The target was the flagellar protein FliJ.

Target sequence: MKKFVFSLNALYDVKKTLRDKLQAEYAAAEAAHRAAVERKESLENTLDEKKEEHEQKAKNGMTVSELLGYDVYFEELQERIKAAALAVDRALQEVNRKRNELVAVFKEIKVLEKLYEKQYGEYLKDLEKSETKAVEDIVSFQITDTKDSEMESAS

Starting binder: MTEKEKEKEELEEKFEKFADRMKEKPDEEMTDEDIDELTDLLVLMIEFVMKRGIDGEEIFRSITKLLSNAKTSKDVIKVVSKLEELLEKAIQ

Backbone model:
Amino acid sequence: MKKFVFSLNALYDVKKTLRDKLQAEYAAAEAAHRAAVERKESLENTLDEKKEEHEQKAKNGMTVSELLGYDVYFEELQERIKAAALAVDRALQEVNRKRNELVAVFKEIKVLEKLYEKQYGEYLKDLEKSETKAVEDIVSFQITDTKDSEMESAS
Amino acid sequence: MTEKEKEKEELEEKFEKFADRMKEKPDEEMTDEDIDELTDLLVLMIEFVMKRGIDGEEIFRSITKLLSNAKTSKDVIKVVSKLEELLEKAIQ
Repeated sequence: MKKFVFSLNALYDVKKTLRDKLQAEYAAAEAAHRAAVERKESLENTLDEKKEEHEQKAKNGMTVSELLGYDVYFEELQERIKAAALAVDRALQEVNRKRNELVAVFKEIKVLEKLYEKQYGEYLKDLEKSETKAVEDIVSFQITDTKDSEMESAS
Repeated sequence: MTEKEKEKEELEEKFEKFADRMKEKPDEEMTDEDIDELTDLLVLMIEFVMKRGIDGEEIFRSITKLLSNAKTSKDVIKVVSKLEELLEKAIQ
């Protein structure tokens, strides 16, 4: 009995392994993006809280030392927020890059799976045809052998 | 006309009909049904080329590389043009 062999089986196995790896990397990239967004939002909330604190102190009279301290703090915090925004953008770019890689591998696997199904279907047809031919040859041999035996006996 | 030339022409006709439909919506993203139809055509292409002794892994990599950068129907029309060039080489 002829065994089925998929002509690109090694490539198919490699692509499935790559897909599994990329799925994990995509999930990690998504998690990193969420963490970057949370970090930026935390800094933005801190800025809002300090702006409110600054407004309340201004109503009650603020020393020169306090005024300068808030100005420096706001400037530094705003720079951290800018850096966090850039970090969010970089993390999102990585998510998109991993998504594109994963989509490409899914497309490749789909082609390989359809090719597998087509080759397996051809294998089954060949197997059925071989079995039908074997039955036909057996019947033809039995008819010929019986005829030869009948002719020899009659003689 | 030889049997392999007939098979080539039949496959090219299928690609051209698909490309003609994509030309009607060149800036639209492909639907799931469009992608499935293209995938079926690529499988036929790979089988055709492999029957003529060309390395299946090599042709698979070439075809899927072209496909990986195609997002819109316009991109796919370019892929079809490249596939027809590959078919011509496979006959020779």

All structures and binding outcomes described here were predicted by computation, and none was measured.

The first mutant, D36N+L42W+I46L+E57K, ranked far lower than the starting design, which remained the baseline. In the binder's second helix, Asp36 had formed a salt bridge and a backbone hydrogen bond with target Lys114, and Ile46 had rested against target Leu115. Binder Leu42 and Glu57 had made little or no contact. Asparagine lacks the charge for that bridge, but the mutant could not be placed reliably on FliJ, and no single change could be blamed.

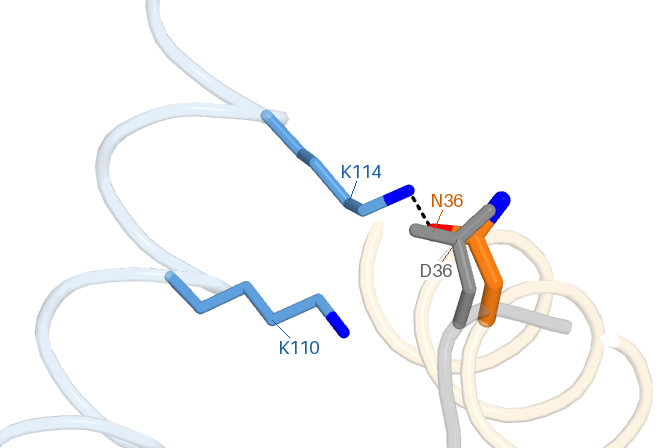
D36N is shown near target Lys110 and Lys114, with the old side chain in gray, the new one in orange and target residues in blue. These views use one predicted model apiece and draw its polar contacts as dashes; only those that persist from model to model count as bonds in the text.

L44Y scored about level with the baseline and was not kept. Leu44, in the second helix, had only grazed target Lys118, whereas the larger tyrosine lay against it. A salt bridge also appeared between binder Lys51 and target Glu122, but the added contacts brought no evident benefit.

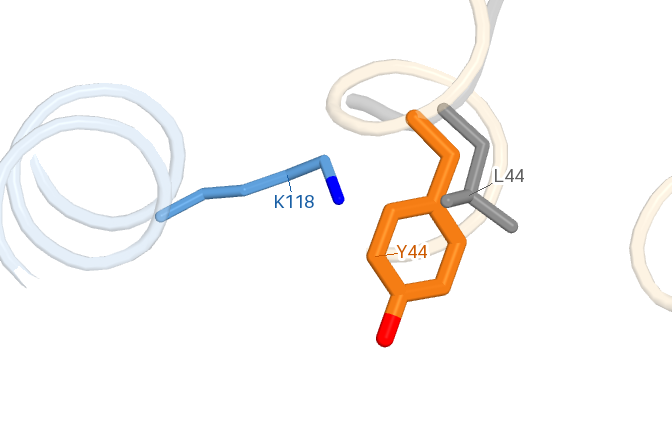
L44Y is shown beside target Lys118.

By the model, T39D+V43Q+F60W+T64K was far less likely to bind. Binder Thr39, Val43 and Phe60 had all touched target Val111, while Thr64, in the third helix, had hydrogen-bonded to target Glu108. No dependable arrangement of the complex emerged for the mutant. Bringing charged or polar groups against a hydrophobic surface may have been costly, although the changes were not tested separately.

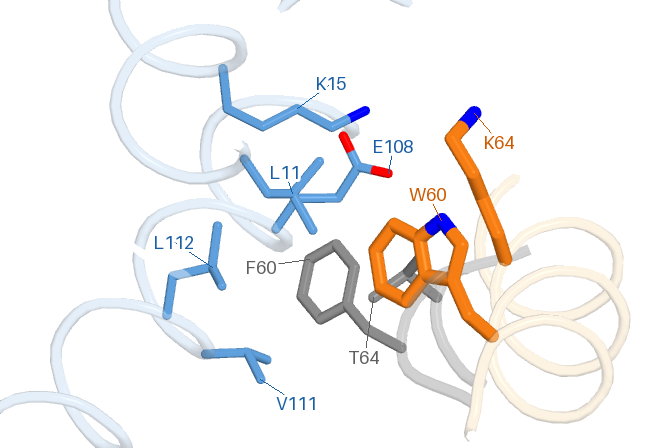
F60W and T64K are overlaid on the baseline pose, with target Leu11, Lys15, Glu108, Val111 and Leu112.

With R61L the ranking hardly moved, and the baseline stood. Arg61, in the third helix, had no persistent contact with FliJ, and leucine merely brushed target Leu11 and Lys15. Binder Asp40 stopped packing against target Lys114, apparently at little cost.

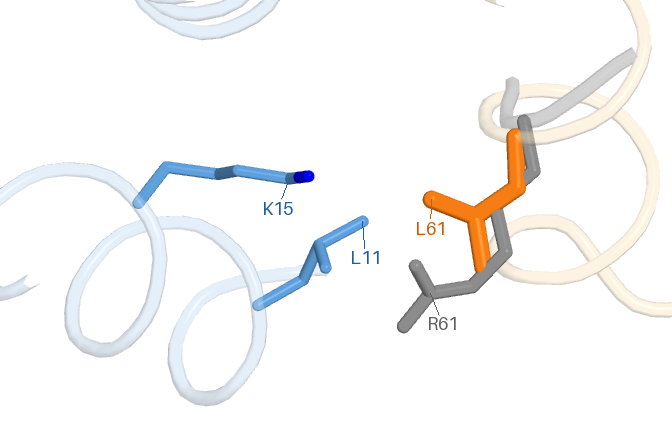
R61L is shown with target Leu11 and Lys15.

The mutant D36E+D40P+I46Y+F60L was predicted to destabilize the complex severely. Binder Asp36 and Asp40 had both paired with target Lys114, while Ile46 and Phe60 had covered hydrophobic target residues. Proline removed one of those charges and, lacking a backbone amide hydrogen, may have distorted the second helix. With no trustworthy pose, its effect could not be separated from that of the other changes.

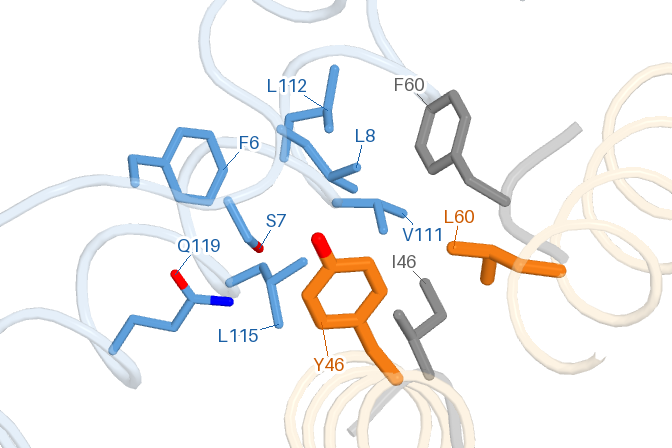
F60L and I46Y are overlaid on the baseline pose, among target residues including Leu8, Val111, Leu112 and Leu115.

T39Q scored above the starting design and became the baseline. Threonine, in the second helix, had packed against target Lys110, Val111 and Lys114. Glutamine preserved those contacts and added a hydrogen bond to the backbone of target Lys107. Its longer side chain probably carried a hydrogen-bond donor to a carbonyl that threonine could not reach, outweighing the lost packing of binder Asp40 against target Lys114.

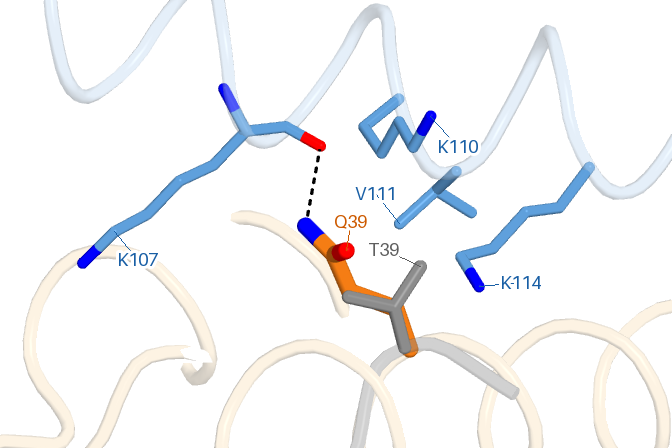
T39Q is shown with target Lys107, Lys110, Val111 and Lys114.

Against this new baseline, E47D ranked about the same and was set aside. The shorter acid, in the second helix, lost touch with target Leu115 but kept the salt bridge to target Lys118 and stayed near the like charge of target Glu122. Binder Lys51 gained a bridge to that glutamate, so small gains and losses may have cancelled.

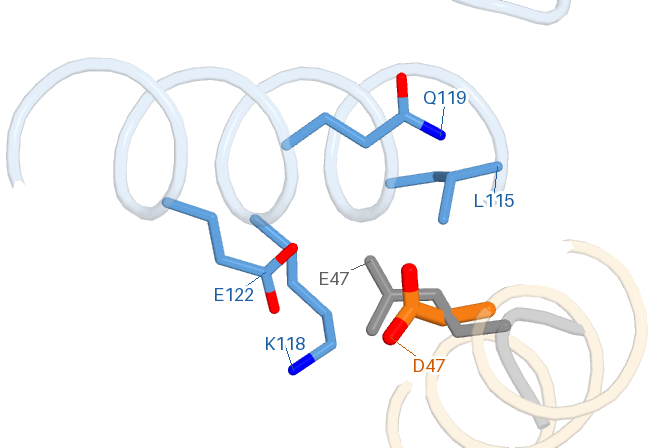
E47D is shown with target Leu115, Lys118, Gln119 and Glu122.

V43I scored far below the baseline. Like valine, isoleucine at this second-helix site touched target Lys114, Leu115 and Lys118, so its own contacts did not explain the drop. A turn away, however, binder Gln39 lost its hydrogen bond to target Lys107 and its packing against target Lys110. The extra bulk may have shifted the helix enough to pull the glutamine out of position.

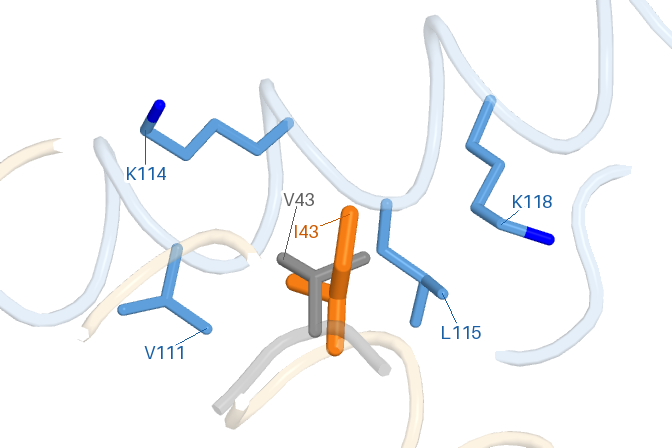
V43I is shown among target Val111, Lys114, Leu115 and Lys118.

The combination E47I+E57G+F60W+L67M ranked lower and was dropped. Trp60 retained the phenylalanine's contacts, reached target Lys15 and hydrogen-bonded to the backbone of target Glu108, while binder Leu42 and Met50 gained packing. On the other hand, Ile47 could not form a salt bridge with target Lys118, Gly57 only skimmed target Leu11, and Met67 lost the leucine's contact with target Lys107. The hydrogen bond from binder Thr64 to target Glu108 also disappeared. Together, the losses seem to have outweighed the gains.

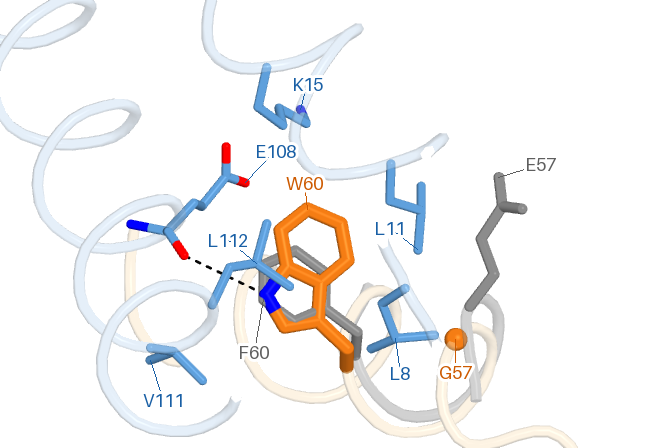
F60W and E57G are shown with target Leu8, Leu11, Lys15, Glu108, Val111 and Leu112.

E57D left the predicted stability of the complex essentially unchanged and was not carried forward. Glu57, in the third helix, had leaned on target Leu11, whereas the shorter aspartate made only glancing contact with target Leu8 and Leu11. That packing therefore appeared to contribute little.

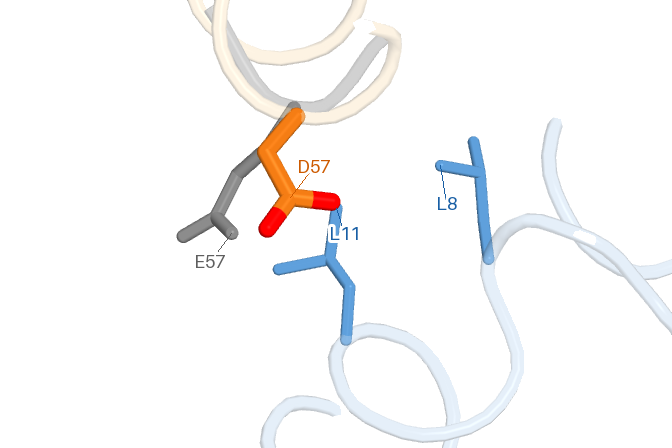
E57D is shown near target Leu8 and Leu11.

Q39H made binding much less likely, by the model. Histidine still lay against target Lys110, Val111 and Lys114, but the hydrogen bond to the backbone of target Lys107 was gone. Its rigid ring presumably could not place a donor where the flexible glutamine had. Threonine had also lacked this bond, so an awkward fit of the ring may have added to the penalty.

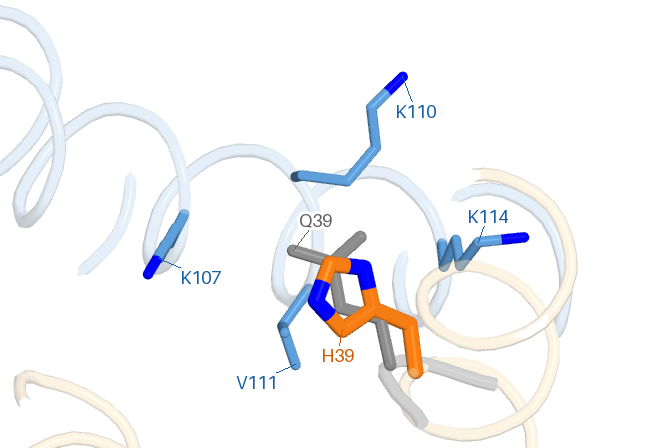
Q39H is shown with target Lys107, Lys110, Val111 and Lys114.

The mutant I35L+E47D+F60Y+S68D ranked higher, and its changes joined Gln39 in a new baseline. Leu35, in the second helix, settled against target Lys107, which isoleucine had scarcely reached. In the third helix, Tyr60 kept the ring's contacts with target Leu11, Glu108, Val111 and Leu112 and added a hydrogen bond to the Glu108 backbone. Where Ser68 had just grazed target Ala104, Asp68 packed against Ala104 and Glu108 and made a backbone hydrogen bond with target Lys107, despite the nearby negative charge of Glu108.

Binder Asp47 still touched target Lys118, though without the earlier salt bridge or the contact with target Leu115. Elsewhere, binder Leu42, Met50 and Lys51 engaged target Val111, Ser7 and Glu122, respectively. Binder Val43 and Leu44 withdrew from target Lys118, and binder Thr64 lost its hydrogen bond. Because E47D alone had been neutral, the benefit probably involved the other changes, but none of them was isolated.

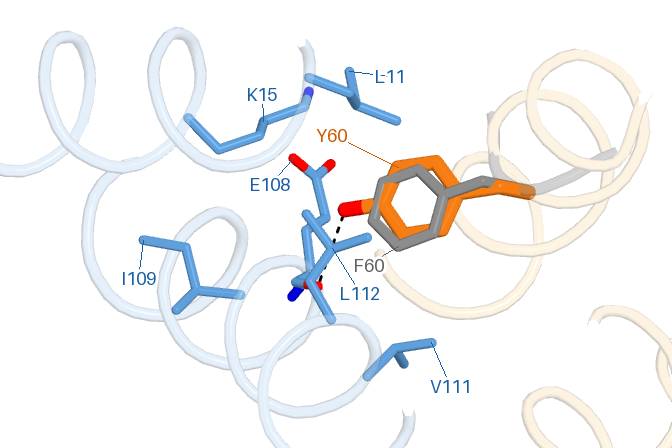
F60Y is shown with target Leu11, Lys15, Glu108, Ile109, Val111 and Leu112.

E57Q scored on a par with this baseline and was not adopted. The neutral amide lay against target Leu8 instead of Leu11, and binder Val43 regained contact with target Lys118. Along with E57D, this suggested that neither the charge nor the exact length of the side chain mattered much here.

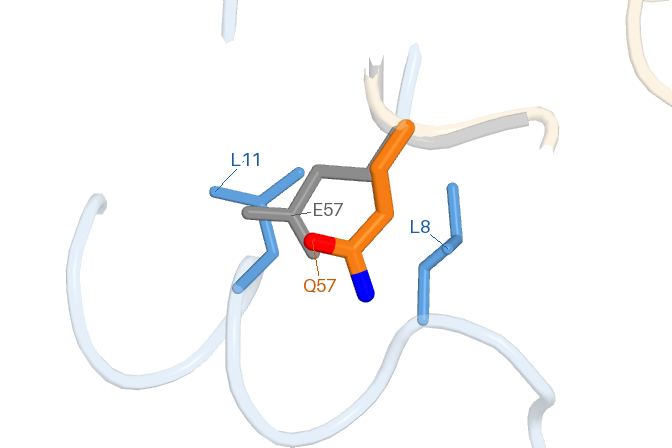
E57Q is shown near target Leu8 and Leu11.

For D36H+Q39T+L42P+L67K, the model predicted a strong destabilization. In the baseline, binder Asp36 had paired with target Lys114, binder Leu42 had touched target Val111, and binder Gln39 and Leu67 had hydrogen-bonded to target Lys107. The mutant's position on FliJ was too uncertain to assign contacts. Losing the acid, reverting the glutamine and placing proline within the second helix were all plausible causes.

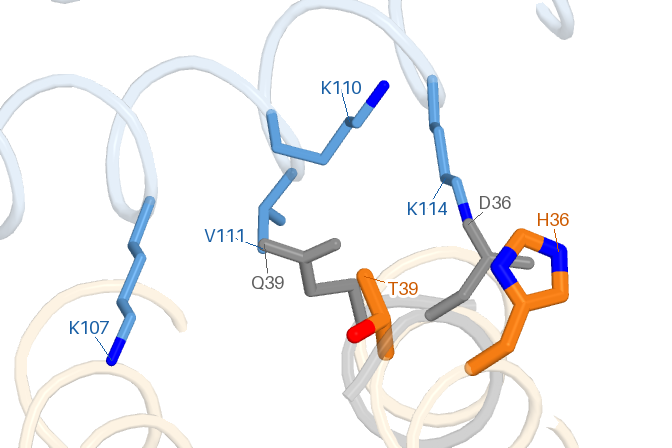
Q39T and D36H are shown with target Lys107, Lys110, Val111 and Lys114.

V43A ranked below the baseline. Alanine still met target Lys114 and Leu115 but no longer reached Val111, and binder Asp68 lost its backbone hydrogen bond with target Lys107. New packing by binder Asp40, Leu44 and Asp47 did not compensate. Since isoleucine had also fared poorly, the site appeared to need a side chain close to valine in size.

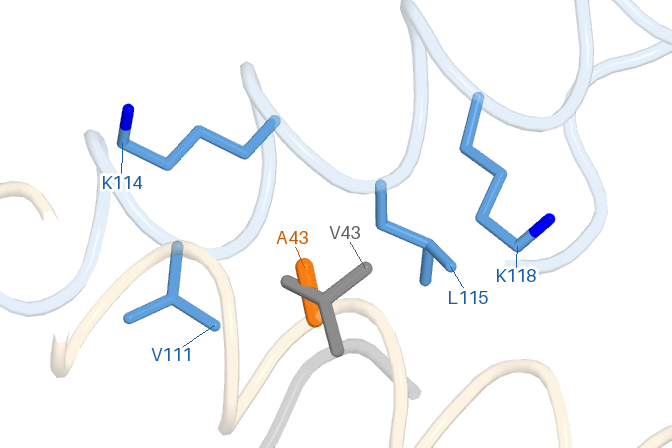
V43A is shown among target Val111, Lys114, Leu115 and Lys118.

L42W was far less likely to bind, by the model, and the baseline was retained. Tryptophan touched target Val111 as leucine had, but binder Met50 parted from target Ser7, and binder Leu67 and Asp68 lost their backbone hydrogen bonds with target Lys107. The bulky indole on the second helix probably disturbed the seating of both helices.

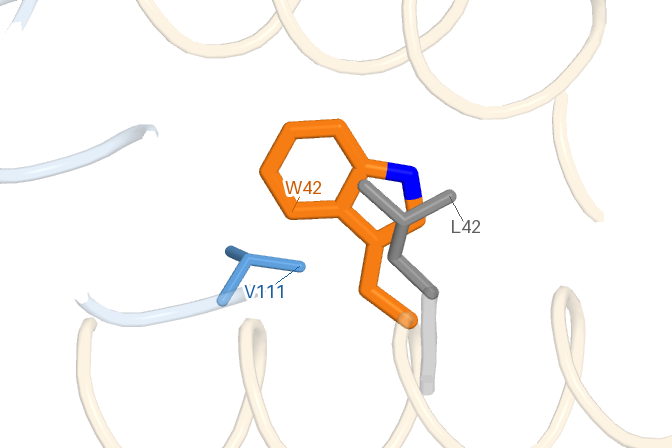
L42W is shown beside target Val111.

The best design overall carried I35L+T39Q+E47D+F60Y+S68D and ranked far higher than the starting binder, with a confidently predicted interface.

Final binder: MTEKEKEKEELEEKFEKFADRMKEKPDEEMTDEDLDELQDLLVLMIDFVMKRGIDGEEIYRSITKLLDNAKTSKDVIKVVSKLEELLEKAIQ

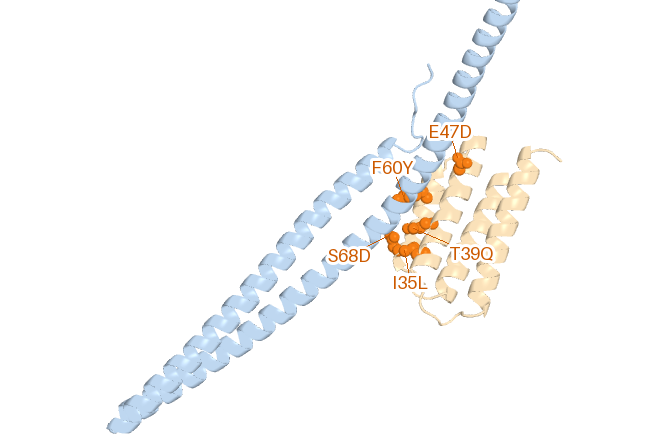
The whole final complex is shown with FliJ in pale blue, the binder in pale orange and the side chains that differ from the start as orange spheres.

The predictions favored a binder whose second and third helices covered FliJ's hydrophobic Leu11, Val111, Leu112 and Leu115 and hydrogen-bonded to the nearby backbone. The clearest preferences were for glutamine at binder position 39, reaching the backbone of target Lys107, for valine at 43, and for leucine over tryptophan at 42. Tyrosine at 60 combined aromatic packing with a hydrogen bond, although it was favored only as part of a group with binder Leu35, Asp47 and Asp68. The best design also retained Ile46 against target Leu115 and acids at 36 and 40 opposite target Lys114.

The single changes tried at binder positions 44, 47, 57 and 61 made little difference. The predictions disfavored histidine at 39, a larger or smaller side chain at 43, a bulky ring at 42, and combinations that put proline in the second helix or removed an acid facing target Lys114.